The target is an HscB co-chaperone C-terminal oligomerisation domain-containing protein from Gammaproteobacteria, possibly a single domain of it: MAEPGSFYRAPVLAGELVDRISILRIRRQRMDDTDSLLNVEQELAALELTGSALLTNPALQPLLEELQGMNEALWEIEEALRDCEQVHDFSEYFIRLARSAYITRDERASVKRRINFLAGPAIIEEKNHAAH

The starting design is a 63-residue minibinder: LALLFRRLASKVRILRVAVRVAYYKIPNPSKEVEKMYEMADKMFEEAIDEIEKEIEKEEEKEQ

Modelled complex:
């Protein structure tokens, strides 16, 4: 096998993979549109299978919980930002929400980097050999 | 154990984020509410720092 981070396939970093899973789990819980939910559930099932070793790794659990909390926070903030946009409210309130989103995204990036460090090299499914 | 302290630190970080979001969603917080948030956030930071110091101590024992 190639070295960590040097796969000639299209590698995905552990942090990116679990972040996508976290976001899809939130979308599944929050979306009402049946067609969108079907697409979300199909992608989520595929990614959870690919990431199963990460999702069950005891050393990663605290970071996975942090990541989930940050994505839930971002959903709430971005929903409030959309509400402001709909009524054209760009006051100090909008600025404070935007700052909170920015701060939270930076924290998420830090958590994802720690996940990458602990998990090691990217995980790629063998069937996906186009750039192997 | 270091893993137990890591779980605790993560829960404190999650709570810190939740409190920050709740505060920032208040459109016009009073100065008193703003000071209470600043105090709470500082306490979260101090708690995290203390827990991370304990993690470092536990990991050194394992070395």
């Amino acid at each position: 096998m190639a070295e960590p981070g040097s796969f000639y396939r299209a590698p995905v970093l552990a942090g990116e993979l679990v972040d996508r899973i976290s976001i899809l789990r939130i979308r599944r819980q929050r979306m009402d549109d049946t067609d969108s939910l079907l697409n979300v559930e199909q992608e989520l099932a595929a990614l959870e299978l690919t990431g199963s070793a990460l999702l069950t790794n005891p050393a990663l659990q605290p970071l996975l919980e942090e990541l989930q909390g940050m994505n839930e926070a971002l959903w709430e903030i971005e929903e409030a930002l959309r509400d402001c946009e709909q009524v054209h409210d760009f006051s100090e309130y909008f600025i404070r929400l935007a700052r909170s989103a920015y701060i939270t995204r930076d924290e998420r990036a830090s958590v994802k980097r720690r996940i990458n460090f602990l998990a090691g090299p990217a995980i790629i499914e063998e069937k996906n050999h186009a750039a192997h | 154990l270091a893993l137990l302290f890591r779980r605790l630190a993560s829960k404190v970080r999650i709570l810190r984020v939740a409190v920050r979001v709740a505060y920032y969603k208040i459109p016009n917080p009073s100065k008193e509410v703003e000071k209470m948030y600043e105090m709470a956030d500082k306490m979260f930071e101090e708690a995290i720092d203390e827990i991370e110091k304990e993690i470092e101590k536990e990991e050194e024992k394992e070395q």

The site lies on the target's helices. It runs from Pro62 and the acidic Glu65 and Glu66, across nonpolar Met70, Ala73 and Ile77, to a mixed surface that includes Tyr93, Arg96, Ile103 and Glu107. The binder meets it with its first helix and the loop leading to its second.

All structures and binding effects described here are computed predictions, not measurements. Each variant mutates the working design, meaning the best binder up to that point.

## Variant 1: Position 27

What does glycine in place of Pro27 do in the binder's loop?

Result: Computed binding goes down. Proline rests against target Tyr93, and its backbone hydrogen-bonds to target Arg96, whereas glycine only grazes both. Losing the ring probably costs both packing surface and loop stiffness, so proline stays.

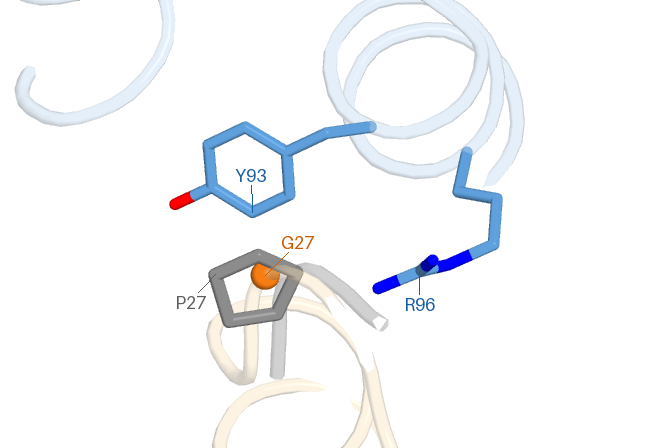
Glycine in place of Pro27 near target Tyr93 and Arg96, with the old side chain gray, the new residue orange and target residues blue. In every panel, a dashed line is a polar contact in that particular model; the text follows the consensus of the predictions, so the two can differ.

## Variant 2: Positions 23 and 25

How does the binder fare with arginine in place of Tyr23 and serine in place of Lys25, late in the first helix?

Result: The pair is computed to be strongly unfavorable and is dropped. Originally, Lys25 forms a salt bridge with target Glu76, and the backbones of Tyr23 and Lys25 hydrogen-bond to target Arg96 and Tyr93, respectively. The variant cannot be placed reliably. Serine cannot keep the salt bridge, and arginine may repel target Arg96, but their effects are not separated.

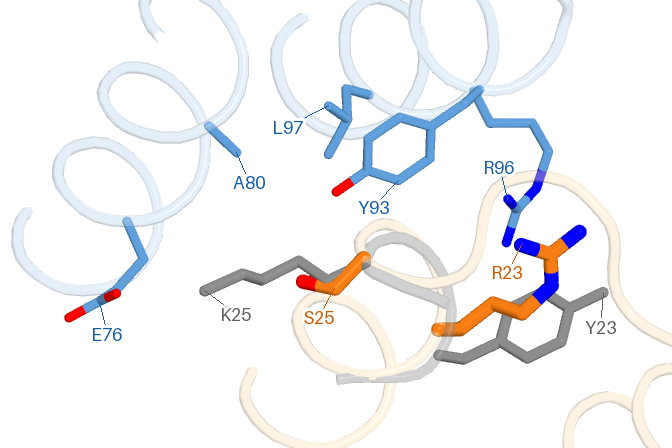
Arginine in place of Tyr23 and serine in place of Lys25, overlaid on the earlier pose near target Glu76, Tyr93 and Arg96.

## Variant 3: Positions 6, 10 and 24

What follows from lysine in place of Arg6, glutamine in place of Ser10 and tryptophan in place of Tyr24, all in the first helix?

Result: Computed binding goes down sharply, and none is kept. Arg6 only brushes the target, but Ser10 hydrogen-bonds to target Glu66, and Tyr24 to target Arg99. Larger side chains may fit poorly at these two spots, though the variant gives no dependable structure to check.

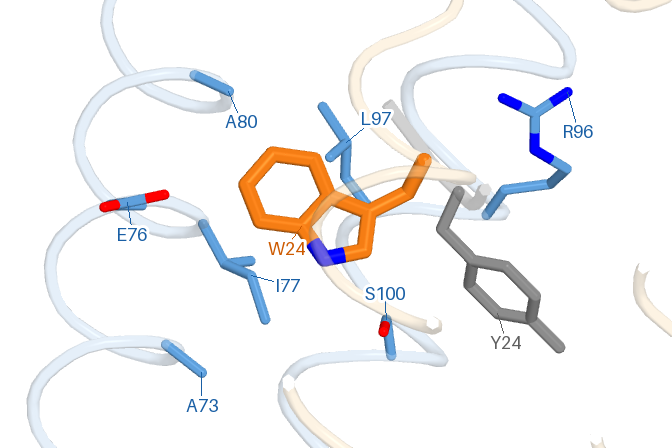
Tryptophan in place of Tyr24, among target residues including Ile77, Arg96 and Ser100.

## Variant 4: Position 20

What is the effect of valine in place of Arg20, in the first helix?

Result: It is computed to be unfavorable, so arginine remains. Arg20 lies against target Ile103, hydrogen-bonds to target Thr104 and forms a salt bridge with target Glu107. Short, nonpolar valine can supply neither polar interaction, and the binder's placement becomes uncertain.

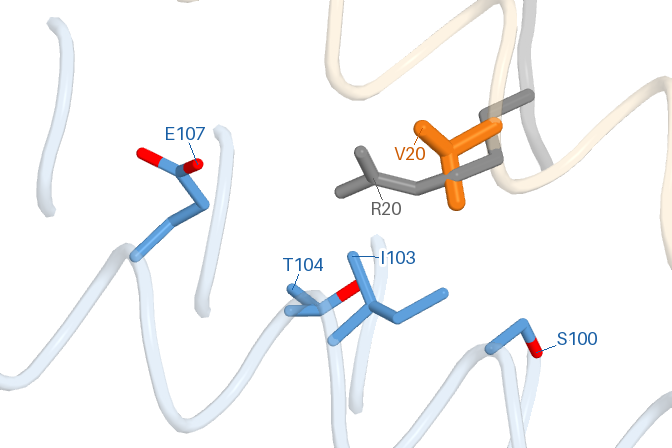
Valine in place of Arg20, with target Ile103, Thr104 and Glu107.

## Variant 5: Positions 26 and 27

How does the loop respond to glutamate in place of Ile26 and isoleucine in place of Pro27?

Result: Computed binding goes far down, leaving the working design unchanged. Both original residues hydrogen-bond through their backbones to target Arg96, and proline also meets target Tyr93. No clear binding arrangement emerges for the variant. An altered loop shape may outweigh any attraction between glutamate and target Arg96.

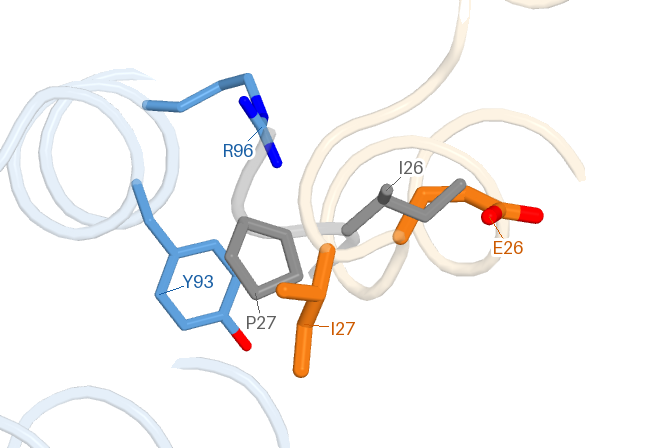
Glutamate in place of Ile26 and isoleucine in place of Pro27, beside target Tyr93 and Arg96.

## Variant 6: Position 34

What happens with aspartate in place of Glu34, in the second helix?

Result: Computed binding goes up, and Asp34 enters the working design. Glutamate has no lasting target contact, while aspartate, equally charged but shorter, just reaches target Arg96. Binder Tyr24 also gains packing against that arginine, so the benefit may be partly indirect.

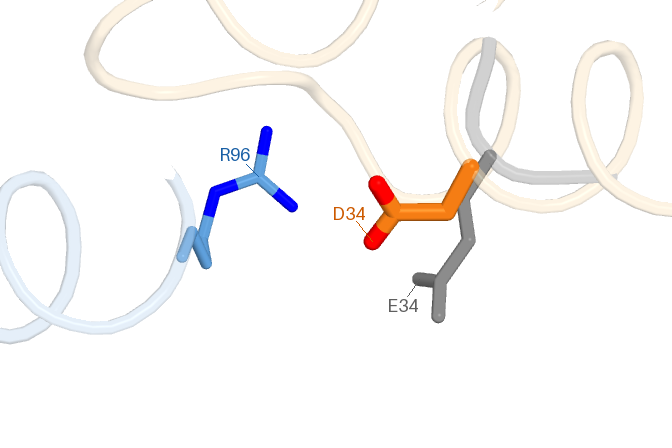
Aspartate in place of Glu34, with target Arg96.

## Variant 7: Position 24

What does glutamate in place of Tyr24 do near the end of the first helix?

Result: The mutation is computed to be unfavorable and is set aside. Tyrosine lies against target Arg96 and Ser100, but glutamate keeps only the serine contact. Binder Arg20 also loses its packing on target Ile103. A broad ring seems to suit this surface better than a negative charge.

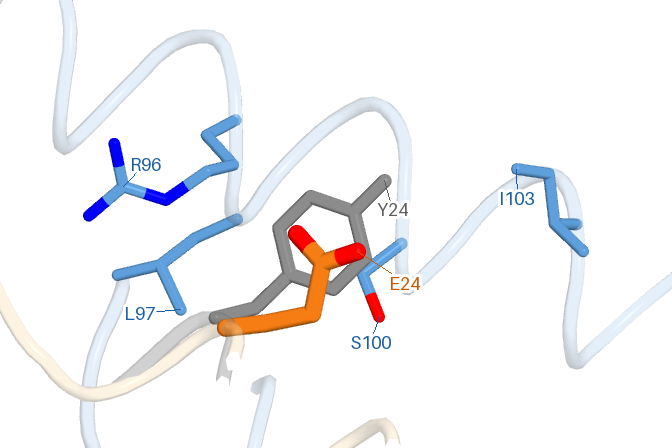
Glutamate in place of Tyr24, near target Arg96, Ser100 and Ile103.

## Variant 8: Position 20

How does alanine in place of Arg20 affect the design?

Result: Computed binding goes down steeply, and Arg20 stays. Alanine suits a helix, but its methyl group cannot reproduce arginine's contacts with target Ile103, Thr104 and Glu107. That loss plausibly explains why the binder finds no well-defined position.

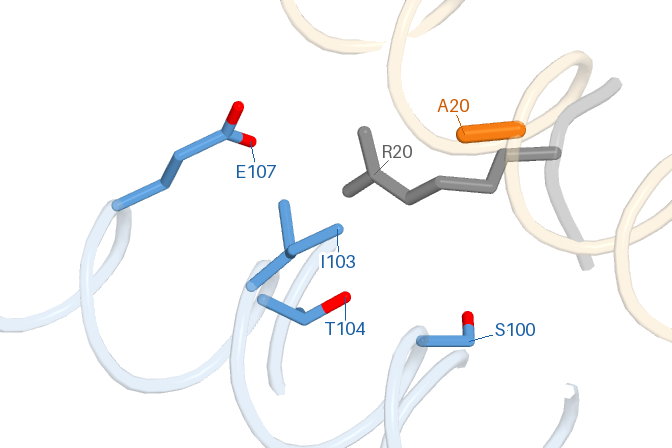
Alanine in place of Arg20, with target Ile103, Thr104 and Glu107.

## Variant 9: Positions 13 and 27

What comes of lysine in place of Arg13 in the first helix, with methionine in place of Pro27 in the loop?

Result: Together they are computed to be highly unfavorable and are not adopted. The binder sits differently: position 13 moves from target Glu66 to target Glu76, and Met27 has no steady partner where proline met target Tyr93. Losing proline is a plausible cause, given variant 1, but is not isolated here.

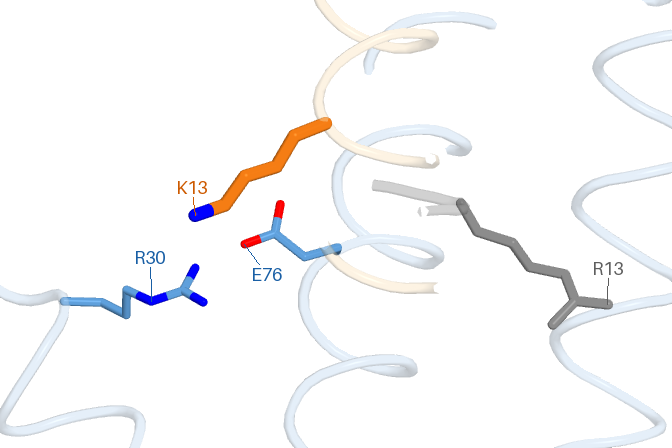
Lysine in place of Arg13 near target Arg30 and Glu76, with the old binder overlaid on the new pose.

## Variant 10: Positions 9, 26 and 60

What about arginine in place of Ala9 in the first helix, threonine in place of Ile26 in the loop and alanine in place of Glu60 in the second helix?

Result: Computed binding goes down greatly, and all three are discarded. Ala9 and Glu60 have no persistent target contacts, and Ile26 only skims target Tyr93 and Arg96. The variant has no trustworthy placement, and these sparse contacts do not explain the loss.

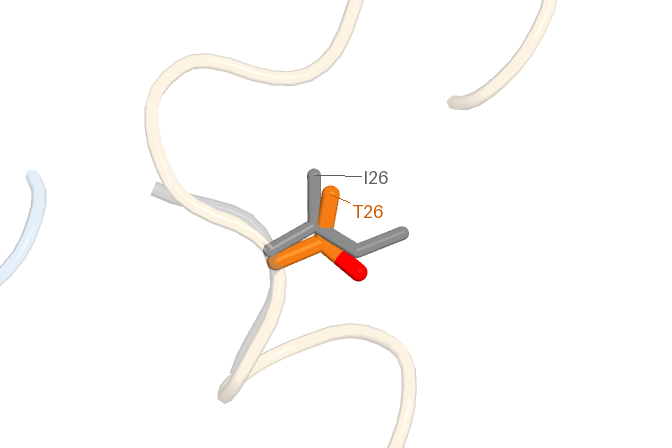
Threonine in place of Ile26, overlaid on the earlier pose, with no target residue close enough to draw.

## Variant 11: Positions 3, 14 and 20

How does the first helix respond to isoleucine in place of Leu3, lysine in place of Ile14 and leucine in place of Arg20?

Result: This set is computed to be very unfavorable and is dropped. In the working design, Leu3 covers target Pro62, Ile14 lies across target Glu65 and Glu66, and Arg20 pairs with target Glu107. The new contacts are uncertain. Removing Arg20 fits the earlier losses, although the other mutations may contribute.

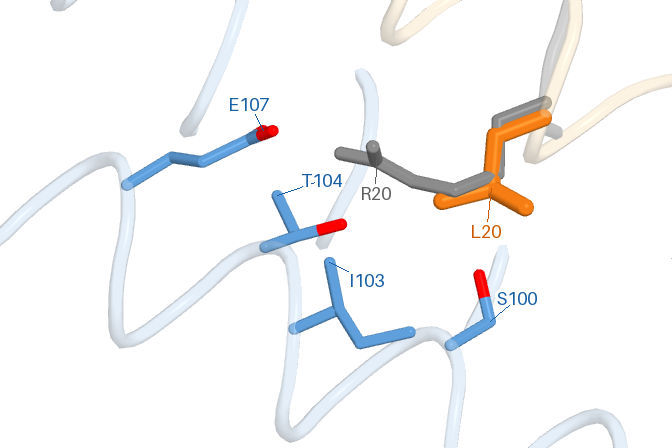
Leucine in place of Arg20, overlaid on the earlier pose beside target Ile103, Thr104 and Glu107.

## Variant 12: Positions 13 and 18

What follows from lysine in place of both Arg13 and Ala18, in the first helix?

Result: The pair is computed to be favorable, and both join the working design. Lys13 gives up arginine's packing on target Glu66 and remains near the like charge of target Arg114. Position 18 has no steady target contact before or after. The contacts do not explain the gain, and neither mutation can be credited alone.

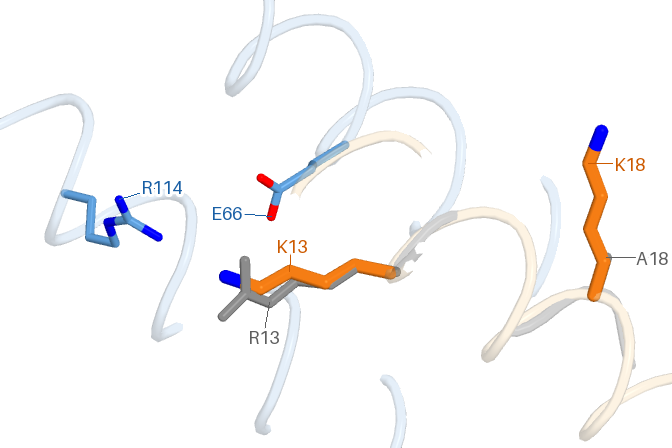
Lysine in place of Arg13 and of Ala18, with target Glu66 and Arg114.

## Variant 13: Positions 10, 14 and 23

What do glutamine in place of Ser10, valine in place of Ile14 and leucine in place of Tyr23 do along the first helix?

Result: Computed binding goes down markedly, so none carries forward. Ser10 hydrogen-bonds to target Glu66 and the backbone of target Pro62, Ile14 contacts target Glu65 and Glu66, and Tyr23 packs and hydrogen-bonds with target Arg96. The variant's placement is unresolved. Glutamine may crowd position 10, as suspected in variant 3, but it is never tested alone.

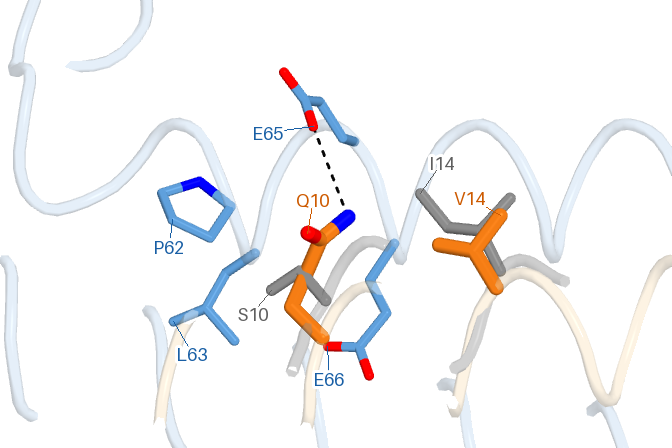
Glutamine in place of Ser10 and valine in place of Ile14, near target Pro62, Glu65 and Glu66.

## Variant 14: Position 20

What does leucine in place of Arg20 do on its own?

Result: It is computed to be strongly unfavorable, and arginine is retained. The binder shifts, setting leucine against target Tyr93, Arg96 and Leu97 instead of arginine's partners, target Ile103, Thr104 and Glu107. Taken with valine and alanine, this suggests that nonpolar surface cannot replace arginine's reach and charge.

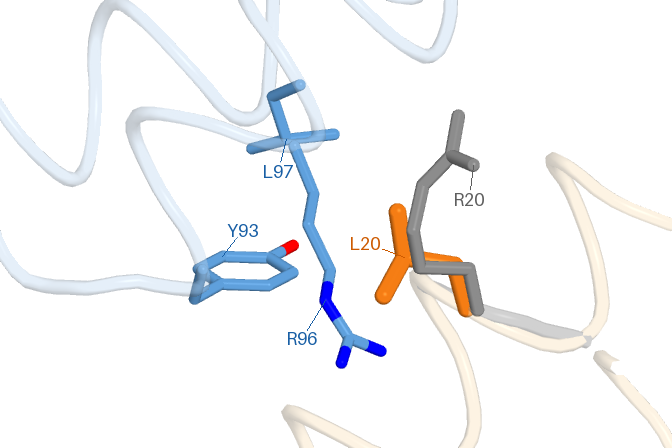
Leucine in place of Arg20 near target Tyr93, Arg96 and Leu97, with the old binder overlaid on the new pose.

## Variant 15: Positions 6, 7 and 10

What happens early in the first helix with alanine in place of Arg6, methionine in place of Arg7 and alanine in place of Ser10?

Result: Computed binding goes up, and all three carry forward. Ala6 meets target Pro62 and removes a positive charge near target Arg114. Met7 trades a salt bridge with target Glu65 for packing across target Gln61, Pro62 and Glu65. Ala10 loses serine's hydrogen bonds but stays against target Pro62 and Glu66.

Binder Leu3 and Ile14 also gain contacts with target Pro58 and Gly69, respectively. Closer packing and less repulsion probably outweigh the lost polar bonds, though the credit belongs to the set.

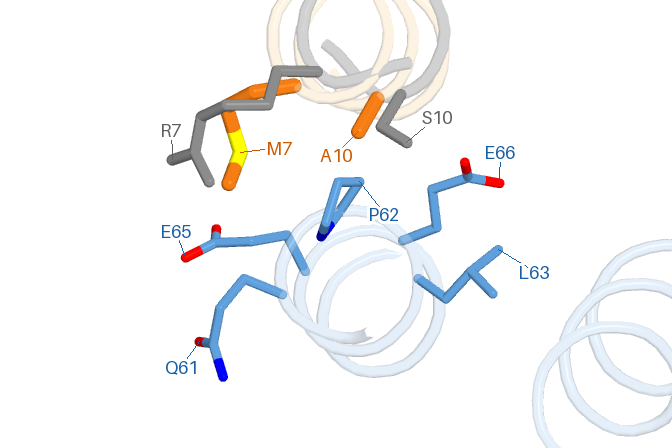
Methionine in place of Arg7 and alanine in place of Ser10, with target Gln61, Pro62, Glu65 and Glu66.

## Variant 16: Position 17

What is the effect of tyrosine in place of Val17, in the first helix?

Result: Computed binding goes down sharply, so valine stays. Valine sits on target Met70 and Ala73. Tyrosine keeps the methionine contact and hydrogen-bonds to target Glu66, but leaves the alanine. Binder Ala10, Ile14 and Arg20 lose their packing on target Glu66, Gly69 and Ile103, respectively, suggesting that the bulky ring wedges the helix away.

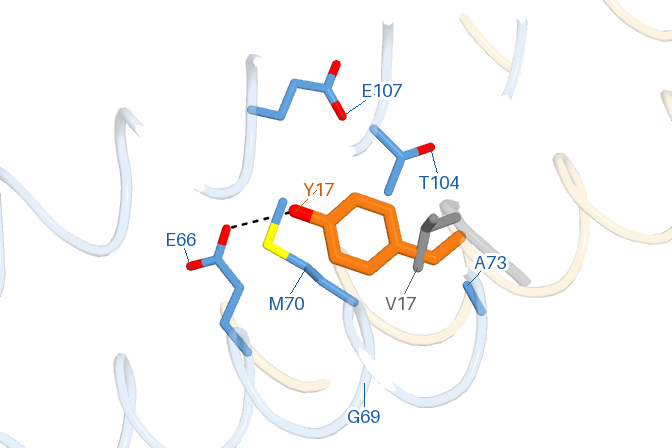
Tyrosine in place of Val17, among target residues including Glu66, Gly69, Met70 and Ala73.

## What the target wants

The best design overall is variant 15: LALLFAMLAAKVKILRVKVRVAYYKIPNPSKEVDKMYEMADKMFEEAIDEIEKEIEKEEEKEQ

It carries Ala6, Met7, Ala10, Lys13, Lys18 and Asp34. Its computed binding is far better than the starting design's, and its interface is predicted with confidence. Here binder Lys13 also forms a salt bridge with target Glu66.

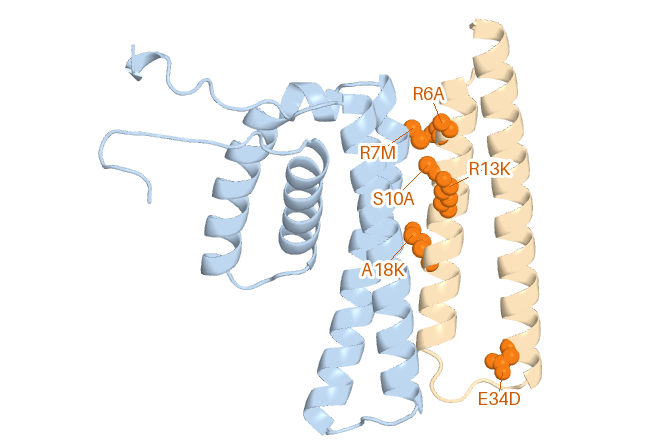
The final complex, with the target pale blue, the binder pale orange and side chains that differ from the start as orange spheres.

The predictions favor a helix with a close-fitting nonpolar face. Binder Leu3, Ala6, Met7 and Ala10 gather around target Pro62, Ile14 reaches target Gly69, and compact Val17 and Val21 cover target Met70, Ala73 and Ile77. At binder position 20 they favor arginine, which spans target Ile103, Thr104 and Glu107. Around target Tyr93 and Arg96, they favor the rings of binder Tyr23, Tyr24 and Pro27, with the short, acidic Asp34 nearby. Single mutations support the choices at positions 17, 20, 24, 27 and 34, while the others rest on grouped mutations or modelled contacts.

The predictions argue against a nonpolar replacement for binder Arg20, a bulky ring at position 17, glutamate at position 24 and the loss of proline at position 27.